# Side-chain swaps in a nanobody against a Mesorhizobium DUF2293 protein

The surface that this nanobody covers is made of helical stretches and the loop between them, where aromatic side chains lie among acidic and polar ones. It belongs to the target, a DUF2293 domain-containing protein from Mesorhizobium. Every complex described here is a computed model, and every binding outcome is a prediction drawn from those models, not a measurement.

Target sequence: MTAPTGRRRAIAKALTALLPLAPYADMEKIRTDAGSVHMKTLPPTIAVWLATIAHIRHMHTDYEKLLAEGYDRDSARFFVIEQTNIMLTRWRATRLLDADDEEE

Starting binder sequence: EVQLLESGGGEVQPGGSLRLSCAASGFTLGDYHMSWYRQAPGKQREWVSVIFYNGGIRYAESVKGRFTISRDNAKNTLYLQMSSLRAEDTAVYYCARVALTEGGSIKKSWGQGTLVTVKP

Here is the predicted structure of the unmutated complex.
């Protein structure tokens, strides 16, 4: 058990700054994903942003339904930009998803 | 008051071509994402192609290179040009307007469908 609490602390700080009104259950899922091994080489602010967008797409949009209908991932991501931004706005996020940014 | 009326279906030989039309009323077609779907007997309705409100176009892999989606905003009409048709393209084809509800969910408005039959 190594606990470089610096990165965990930085992720928690970035997440609170990004999503001041997100529900606790959503915050915990995003925090866990942002701290995962596949994101450990990313700066914490970038990891938190990507984990936030992935979480909202999966849990709070029709993204998975569109994939099940046969849409490719890029089309489904484009379709749900507005839904994603509705949720980010509801959580008072300091950043919104832009069509030019969805490729990140 | 949103209405979508597909036409242009029919019987065709393998390798043949058809052009489907979808006349829209009650809304401005160019302001919305517009899709074609199809439903073969005994199967679920599946996505075929989309033209986004900004003009971007995407196709299902099974139809790439054979189908072309387009729109004429002056006529408020969506089109699907189908070529190199195969037996597996036999289906009822639907156009759909894709919009968000007040609650932020995606809602599709459908036409009645037009039947395409590719006969050996």
């Amino acid at each position: 058990m190594t606990a470089p609490t610096g990165r965990r602390r930085a992720i928690a700080k970035a997440l609170t700054a990004l999503l001041p009104l997100a529900p606790y259950a959503d915050m915990e899922k995003i925090r866990t994903d942002a701290g995962s091994v596949h994101m450990k080489t990313l700066p914490p602010t970038i990891a938190v942003w990507l984990a936030t967008i992935a979480h909202i797409r999966h849990m709070h949009t029709d993204y998975e339904k569109l994939l099940a209908e046969g849409y490719d991932r890029d089309s489904a991501r484009f379709f749900v930009i507005e839904q994603t931004n509705i949720m980010l706005t509801r959580w008072r996020a300091t950043r919104l998803l832009d069509a030019d940014d969805e490729e990140e | 008051e949103v209405q979508l009326l597909e036409s242009g279906g029919g019987e065709v030989q393998p390798g043949g071509s058809l052009r489907l039309s979808c006349a829209a009323s009650g809304f401005t077609l160019g302001d919305y994402h517009m899709s074609w779907y199809r439903q073969a007997p005994g199967k679920q309705r599946e996505w075929v192609s989309v033209i986004f409100y900004n003009g971007g176009i995407r196709y299902a892999e099974s139809v790439k290179g054979r189908f072309t989606i387009s729109r004429d905003n002056a006529k408020n009409t969506l089109y699907l040009q189908m070529s190199s048709l195969r037996a597996e393209d036999t289906a009822v084809y639907y156009c759909a307007r894709v919009a968000l509800t007040e609650g932020g969910s995606i809602k599709k408005s459908w036409g009645q469908g037009t039947l395409v039959t590719v006969k050996p």

Residues are numbered sequentially along each chain, not by an antibody scheme. The binder engages the target with its three variable loops, CDR1 to CDR3, and with part of its framework.

At the start, binder His33, Val50, Phe52 and Val98 gather around target Phe79. Binder Ser35, with framework residues Tyr37 and Trp47, meets the target segment from Glu69 to Tyr71. The binder's CDR3 also reaches target Asp62, Leu66, Glu69, Glu82 and Gln83. Each mutant is made from the best binder so far, called the incumbent, and is compared with it. All swaps are in the binder, and target residues are labelled as such.

1. With p.Ser35Gly in CDR1 and p.Val50Ile in CDR2, the binder is predicted to underperform the incumbent. Ser35 hydrogen-bonds to target Tyr71, and Val50 rests against target Tyr71 and Phe79. The mutant has no reliable bound model. Glycine removes the bonding hydroxyl and isoleucine may crowd the rings, so either swap could be responsible. The starting design stays.

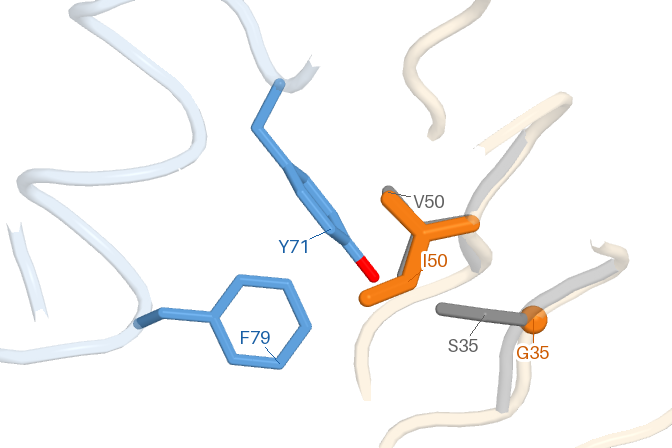
The swaps p.Val50Ile and p.Ser35Gly are laid onto the earlier design's pose, with old side chains gray, new ones orange, and target Tyr71 and Phe79 blue. Here and below, any dashes link polar atoms that lie close in one sampled model; the discussion ignores those that don't recur across predictions.

2. Here is the call for p.Tyr53Leu in CDR2 and p.Ser105Asp in CDR3: predicted binding is flat. Tyr53 only grazes target Phe78, and leucine makes no lasting contact. Ser105 is similarly peripheral, though aspartate puts a like charge near target Asp62. Elsewhere, Ile106 gains target Phe79 while Phe52 loses target Ser75. Both edited sites seem tolerant, and the incumbent stays.

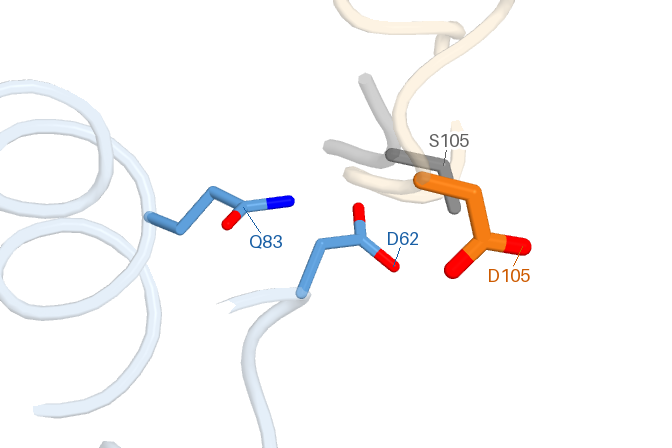
The swap p.Ser105Asp is shown beside target Asp62 and Gln83.

3. The predicted binding verdict on p.Phe52Tyr in CDR2, with p.Ala99Thr, p.Gly103Ser and p.Gly104Leu in CDR3: greatly worsened. Phe52 lies against target Ser75, Phe78 and Phe79, and the Gly104 backbone hydrogen-bonds to target Gln83. The other two sites make no stable contact. No convincing complex emerges, but burying a hydroxyl or restricting a flexible glycine could be costly. The swaps are dropped.

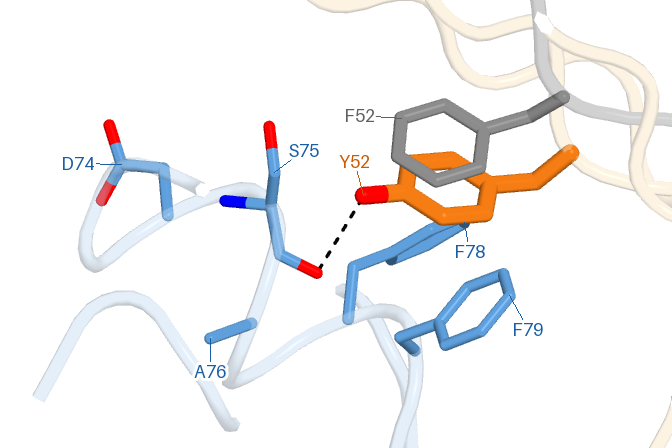
The swap p.Phe52Tyr is shown among target Ser75, Phe78 and Phe79.

4. With p.Gly56Lys and p.Arg58Asn in CDR2, the binder is predicted to outperform the incumbent. Where glycine offered no lasting contact, Lys56 forms a salt bridge with target Asp74 and leans on target Phe78. Arg58 only brushed the surface, whereas Asn58 hydrogen-bonds to target Asp74 and Ser75. Lysine's charged tip and hydrocarbon stem plausibly suit an acid beside a ring, though the credit cannot be divided. Both swaps carry forward.

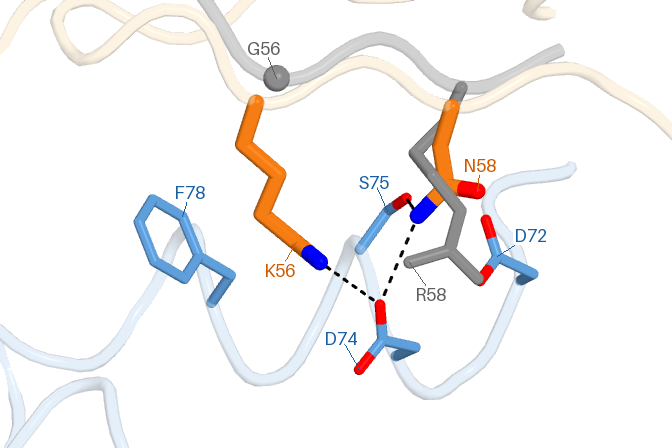
The swaps p.Arg58Asn and p.Gly56Lys are shown with target Asp72, Asp74, Ser75 and Phe78.

5. The call for p.Val50Tyr and p.Asn54Met in CDR2, with p.Gly103Gln and p.Gly104Tyr in CDR3, is that predicted binding is sharply down. In the incumbent, Asn54 touches target Phe78 and Gly103 skims target Arg90. The mutant cannot be placed with confidence. Tyrosine may overfill Val50's space against target Tyr71 and Phe79, or disturb the Gly104 backbone bond to target Gln83. Nothing is kept.

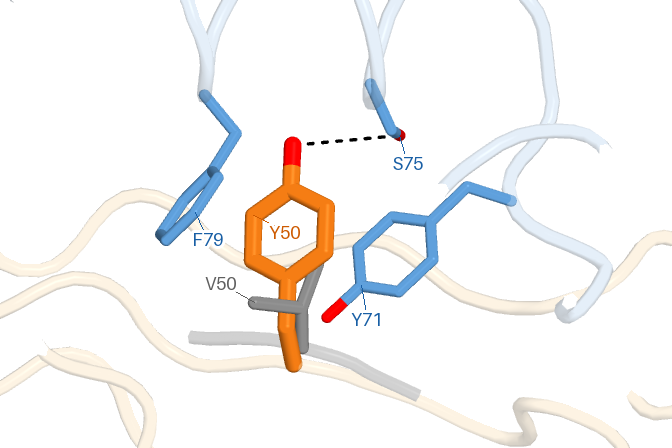
The swap p.Val50Tyr appears beside target Tyr71, Ser75 and Phe79.

6. The computed verdict on p.Ser105Met and p.Ile106Lys in CDR3: binding is much worsened. Ser105 hardly engages, but Ile106 nestles against target Asp62, Leu66 and Gln83, with a backbone hydrogen bond to that aspartate. The mutant's placement is uncertain. A charge may be unwelcome at this partly hydrophobic site, even with an acid nearby. The incumbent stands.

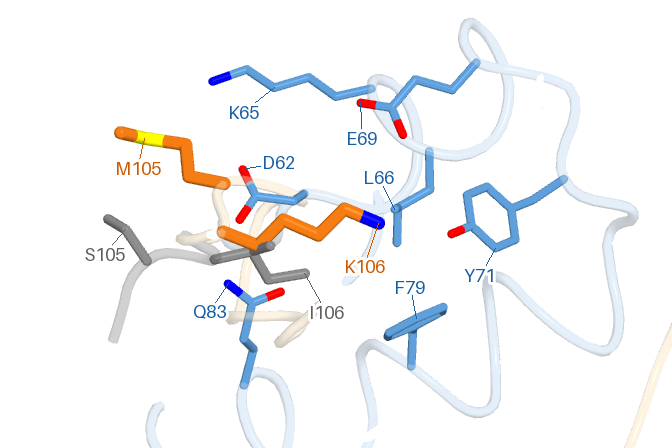
The swaps p.Ile106Lys and p.Ser105Met are laid onto the earlier design's pose near target Asp62, Leu66, Phe79 and Gln83.

7. With p.Val50Ala and p.Tyr59Arg in CDR2, the binder is expected to underperform the incumbent. Alanine loses valine's contact with target Tyr71 and scarcely reaches target Phe79, while Arg59 gives up tyrosine's faint touch on target Asp72. His33 gains packing with target Phe78 and Asn58 a hydrogen bond to target Asp72, but these may not offset a gap beside the rings. Neither swap is kept.

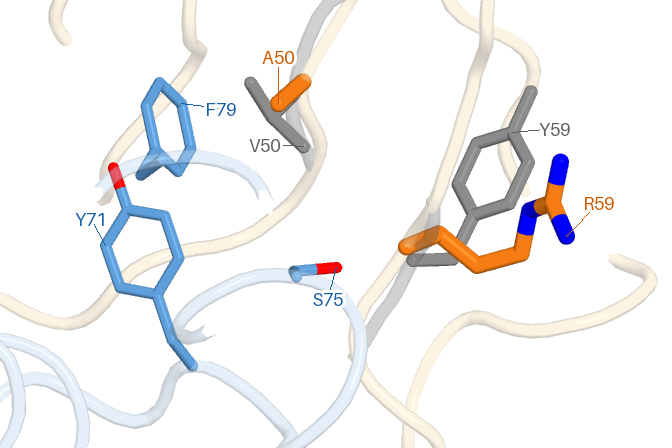
The swaps p.Val50Ala and p.Tyr59Arg appear with target Tyr71, Ser75 and Phe79.

8. Here is the call for p.Val50Tyr in CDR2 with p.Val98Leu, p.Ser105Glu and p.Ile106Leu in CDR3: modelled binding is far down. Both valines contact target Phe79, so enlarging them together may crowd that ring. Glutamate also adds negative charge near target Asp62, where Ile106 sits. Without a dependable complex these remain guesses, and the incumbent stays.

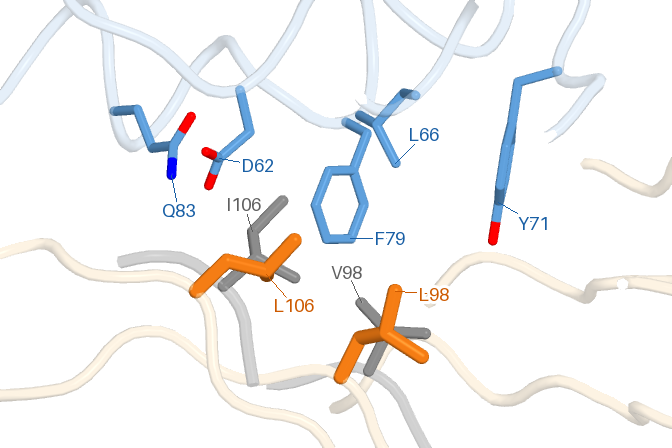
The swaps p.Ile106Leu and p.Val98Leu are drawn with target Asp62, Leu66, Tyr71, Phe79 and Gln83.

9. The predicted binding verdict on p.Val50Trp in CDR2 and p.Ser105Thr in CDR3: greatly worsened. No trustworthy bound arrangement is found. Threonine is a modest change at the rim, so suspicion falls on tryptophan, whose double ring probably cannot fit where valine meets target Tyr71 and Phe79. Both swaps are discarded.

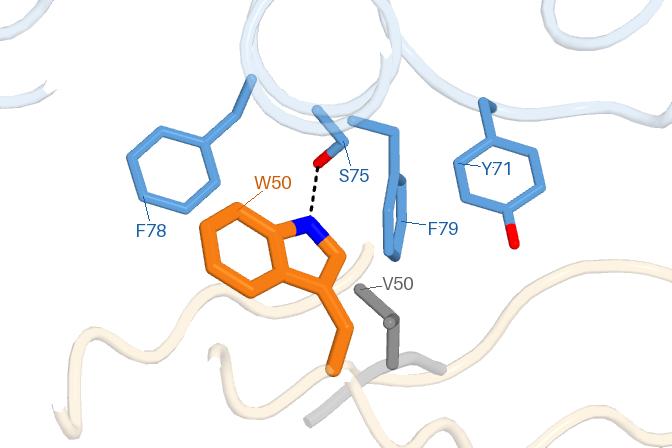
The swap p.Val50Trp is drawn with target Tyr71, Ser75, Phe78 and Phe79.

10. With p.Phe52Met and p.Asn54Ile in CDR2, plus p.Ser105Ala and p.Ile106Val in CDR3, the binder is predicted to fall far below the incumbent. Its new contacts cannot be read reliably. Methionine removes a flat ring from beside target Phe78 and Phe79, and valine shortens the side chain that meets target Leu66. Hydrophobic character alone may not substitute for shape. The incumbent remains.

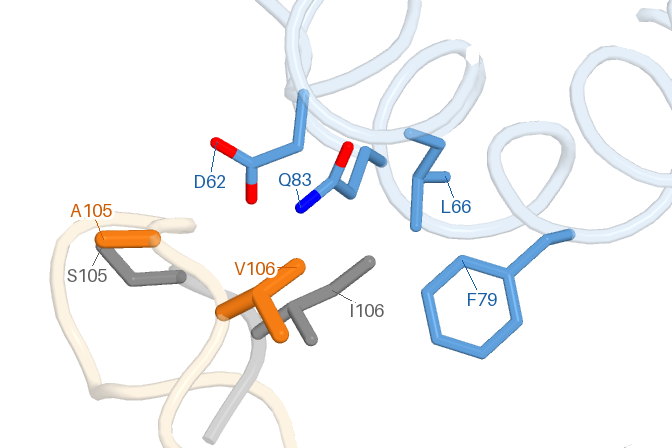
The swaps p.Ile106Val and p.Ser105Ala appear near target Asp62, Leu66, Phe79 and Gln83.

11. The call for p.Gly30Ser in CDR1, p.Lys56Asn and p.Asn58Arg in CDR2, and p.Ile106Leu in CDR3 is that predicted binding is flat. Position 30 stays out of contact. Asn56 loses lysine's hold on target Asp74 and Phe78, while Arg58 replaces asparagine's hydrogen bonds with salt bridges to target Asp72 and Asp74. Leu106 keeps the backbone bond and trades target Leu66 for Phe79. Gains and losses may cancel, and the incumbent stays.

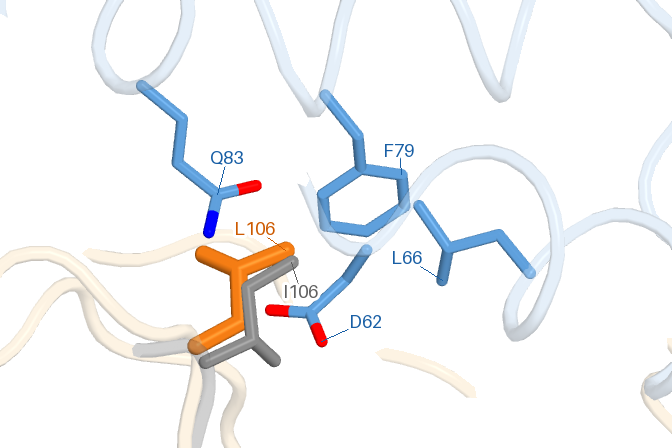
The swap p.Ile106Leu is shown among target Asp62, Leu66, Phe79 and Gln83.

12. The computed verdict on p.Phe52Ser and p.Tyr59Phe in CDR2, with p.Val98Trp and p.Gly104Ala in CDR3: binding is much worsened. Phe52 and Val98 both press on target Phe79 in the incumbent, and the mutant has no credible docked position. Serine may leave a hollow while tryptophan crowds the ring, and alanine could strain the backbone near target Gln83. None carries forward.

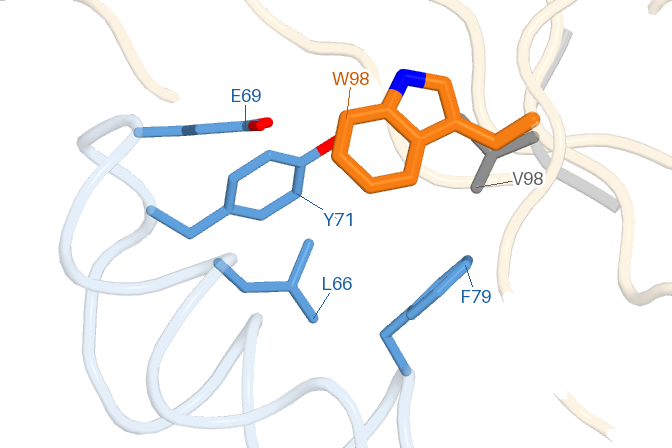
The swap p.Val98Trp is shown with target Leu66, Glu69, Tyr71 and Phe79.

13. With p.His33Asn in CDR1 and p.Lys108Tyr in CDR3, the binder is predicted to outperform the incumbent. Asn33 keeps histidine's contact with target Phe79. Tyr108 exchanges the salt bridge to target Glu69 for a hydrogen bond and lies against target Lys65, while Tyr53 settles onto target Phe78. The added packing may help, as may the smaller residue at position 33. This mutant becomes the incumbent.

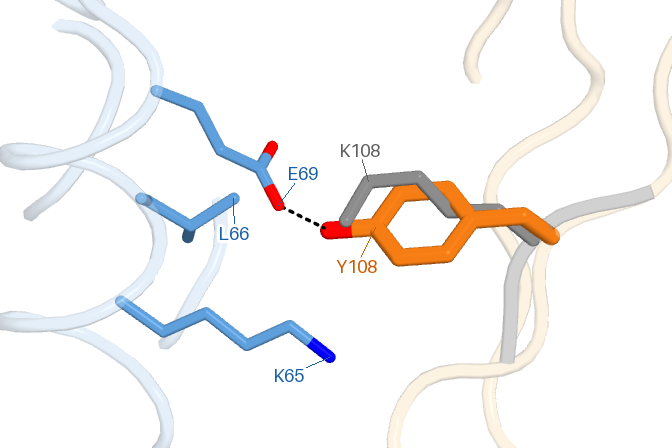
The swap p.Lys108Tyr appears beside target Lys65, Leu66 and Glu69.

14. Here is the call for p.Ser35Lys in CDR1 and p.Lys56Arg in CDR2: predicted binding is steeply down. The modelled complex is too uncertain to interpret. Arginine preserves the positive charge near target Asp74, so the likelier problem is a long, charged lysine where a small serine hydrogen-bonds to target Tyr71. The incumbent is unchanged.

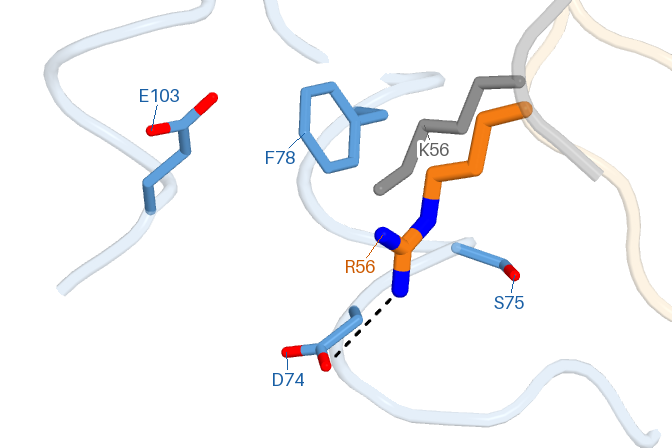
The swap p.Lys56Arg is drawn near target Asp74, Ser75 and Phe78.

15. The predicted binding verdict on p.Phe52Glu in CDR2 and p.Val98Asn in CDR3: greatly worsened. Both original side chains give target Phe79 nonpolar cover. No firm placement emerges for their replacements, which would presumably have to shed water against a ring that offers little hydrogen bonding in return. Both swaps are dropped.

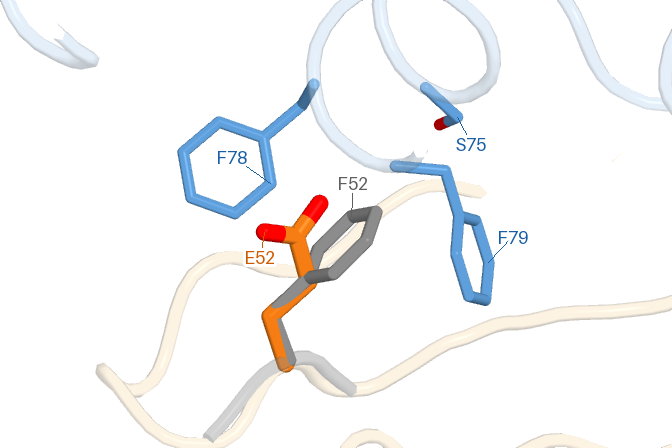
The swap p.Phe52Glu is laid onto the earlier design's pose beside target Ser75, Phe78 and Phe79.

16. With p.Asn33His in CDR1, p.Asn58Arg in CDR2, and p.Glu102Asp and p.Tyr108Lys in CDR3, the binder is expected to trail the incumbent by a wide margin. His33 still meets target Phe79, and position 102 remains unengaged. Lys108 regains its bridge to target Glu69 but loses the packing on target Lys65. Arg58 pairs with target Asp72 and touches target Ser75, while asparagine's hydrogen bonds and the Lys56 bridge to target Asp74 disappear. These changes do not fully explain so large a fall. The incumbent stays.

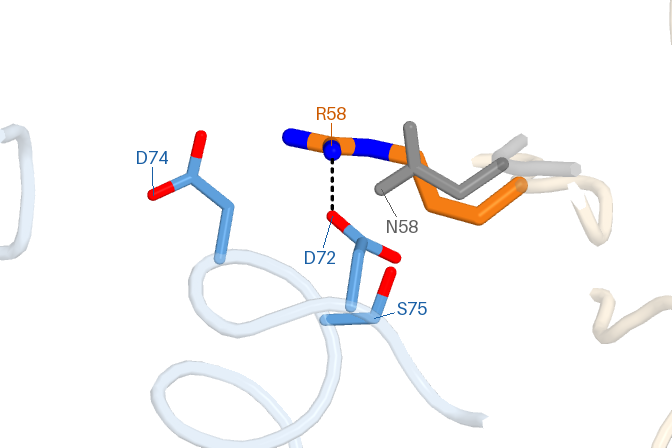
The swap p.Asn58Arg is shown with target Asp72, Asp74 and Ser75.

17. The call for p.Asn33His in CDR1, p.Ile57Thr in CDR2, and p.Ser105Arg and p.Ile106Leu in CDR3 is that modelled binding is flat. Arg105 turns a glancing contact into a salt bridge with target Asp62 and a hydrogen bond to the backbone of target Thr61. His33 adds target Phe78, Leu106 adds target Gln83, and position 57 stays clear. However, Lys56 loses target Asp74 and Phe78, and Asn58 also loses that aspartate, perhaps offsetting the gains. Nothing carries forward.

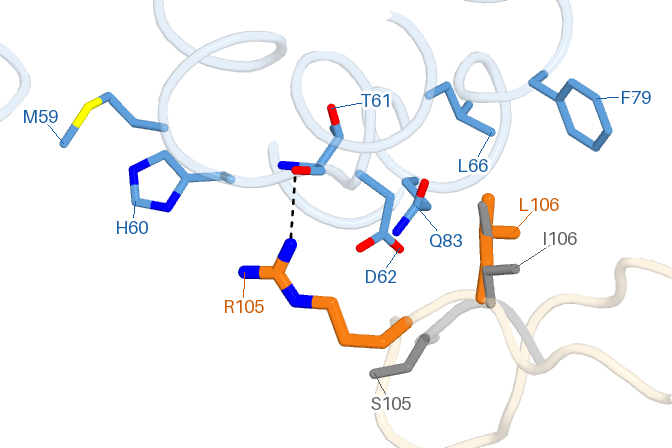
The swaps p.Ile106Leu and p.Ser105Arg appear with target Thr61, Asp62, Leu66 and Gln83.

18. The computed verdict on p.Leu100Tyr and p.Gly103Gln in CDR3: binding is much worsened. Leu100 lies against target Glu82 and Gln83, while Gly103 only just reaches target Arg90. The mutant yields no reliable complex. A rigid ring may fit that helix poorly, or the loop may need glycine's flexibility. The incumbent holds.

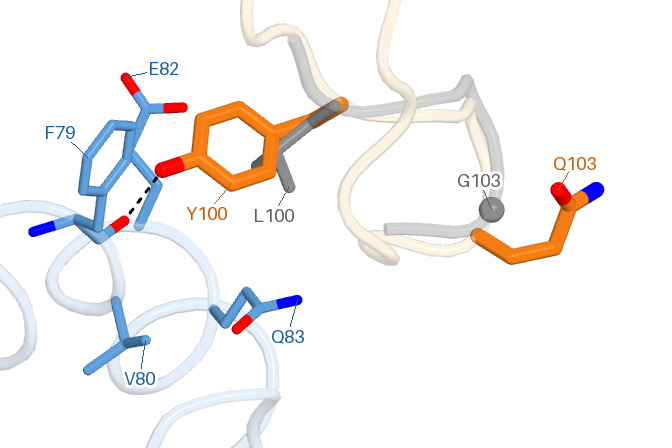
The swaps p.Leu100Tyr and p.Gly103Gln are drawn with target Phe79, Val80, Glu82 and Gln83.

19. With p.Asp31Ser in CDR1, p.Lys56Arg in CDR2, and p.Ile106Leu and p.Tyr108Lys in CDR3, the binder is predicted to outperform the incumbent. Leu106 keeps its hold on target Asp62 and exchanges target Leu66 for Phe79 and Gln83. Lys108 leaves target Lys65 and restores the bridge to target Glu69. Arg56 retains target Phe78 without bridging to target Asp74, and Asn58 shifts a hydrogen bond from that aspartate to target Asp72. Position 31 has no stable contact either way, although removing its charge may suit an acidic partner. The contacts single out no cause, and all four swaps are kept.

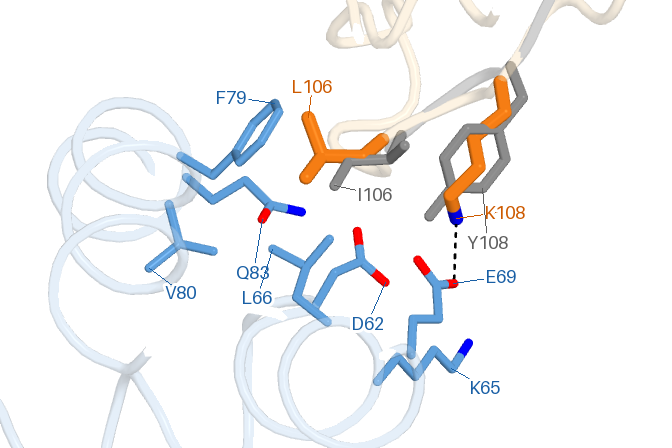
The swaps p.Ile106Leu and p.Tyr108Lys are shown with target Asp62, Lys65, Glu69, Phe79 and Gln83.

Mutant 19 is the best design overall. It is predicted to bind far better than the start, with moderate confidence in its modelled interface. Its net changes are p.Asp31Ser, p.His33Asn, p.Gly56Arg, p.Arg58Asn and p.Ile106Leu.

Final binder sequence: EVQLLESGGGEVQPGGSLRLSCAASGFTLGSYNMSWYRQAPGKQREWVSVIFYNGRINYAESVKGRFTISRDNAKNTLYLQMSSLRAEDTAVYYCARVALTEGGSLKKSWGQGTLVTVKP

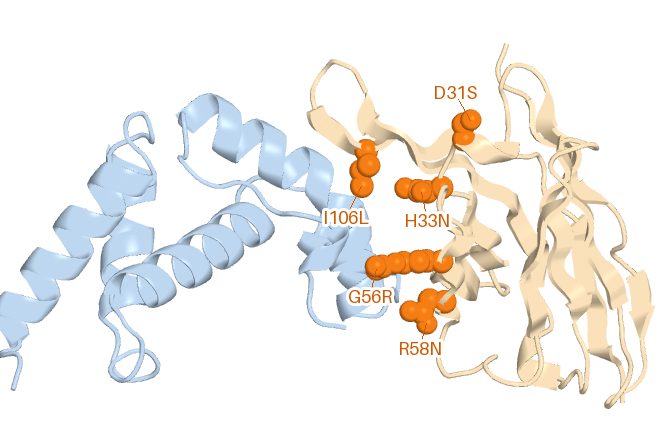
The whole final complex is shown with the target pale blue, the binder pale orange, and side chains that differ from the start as orange spheres.

Because every mutant combines swaps, the preferences of individual positions are inferences. The predictions favor a closely fitted nonpolar core around target Phe78 and Phe79, with phenylalanine at binder position 52, compact valines at 50 and 98, and Asn33 alongside. They also favor a small hydroxyl at 35 for target Tyr71. Framework Tyr37 and Trp47 hold the same target segment, but are never varied.

Along CDR3, the predictions favor Leu100, a glycine at 104 whose backbone meets target Gln83, and leucine or isoleucine at 106. The rim allows more choice. Favored designs pair lysine or arginine at 56, lying on target Phe78, with a hydrogen-bonding asparagine at 58, and offer target Glu69 either lysine or tyrosine at 108. An extra salt bridge does not by itself ensure better predicted binding.

The changes to avoid, on these predictions, are resizing Val50 or Val98, replacing Phe52 or Ser35, putting charge at 106, and giving up the CDR3 glycines. The favored binder preserves the fit around the target's aromatic rings and adjusts the contacts that surround them.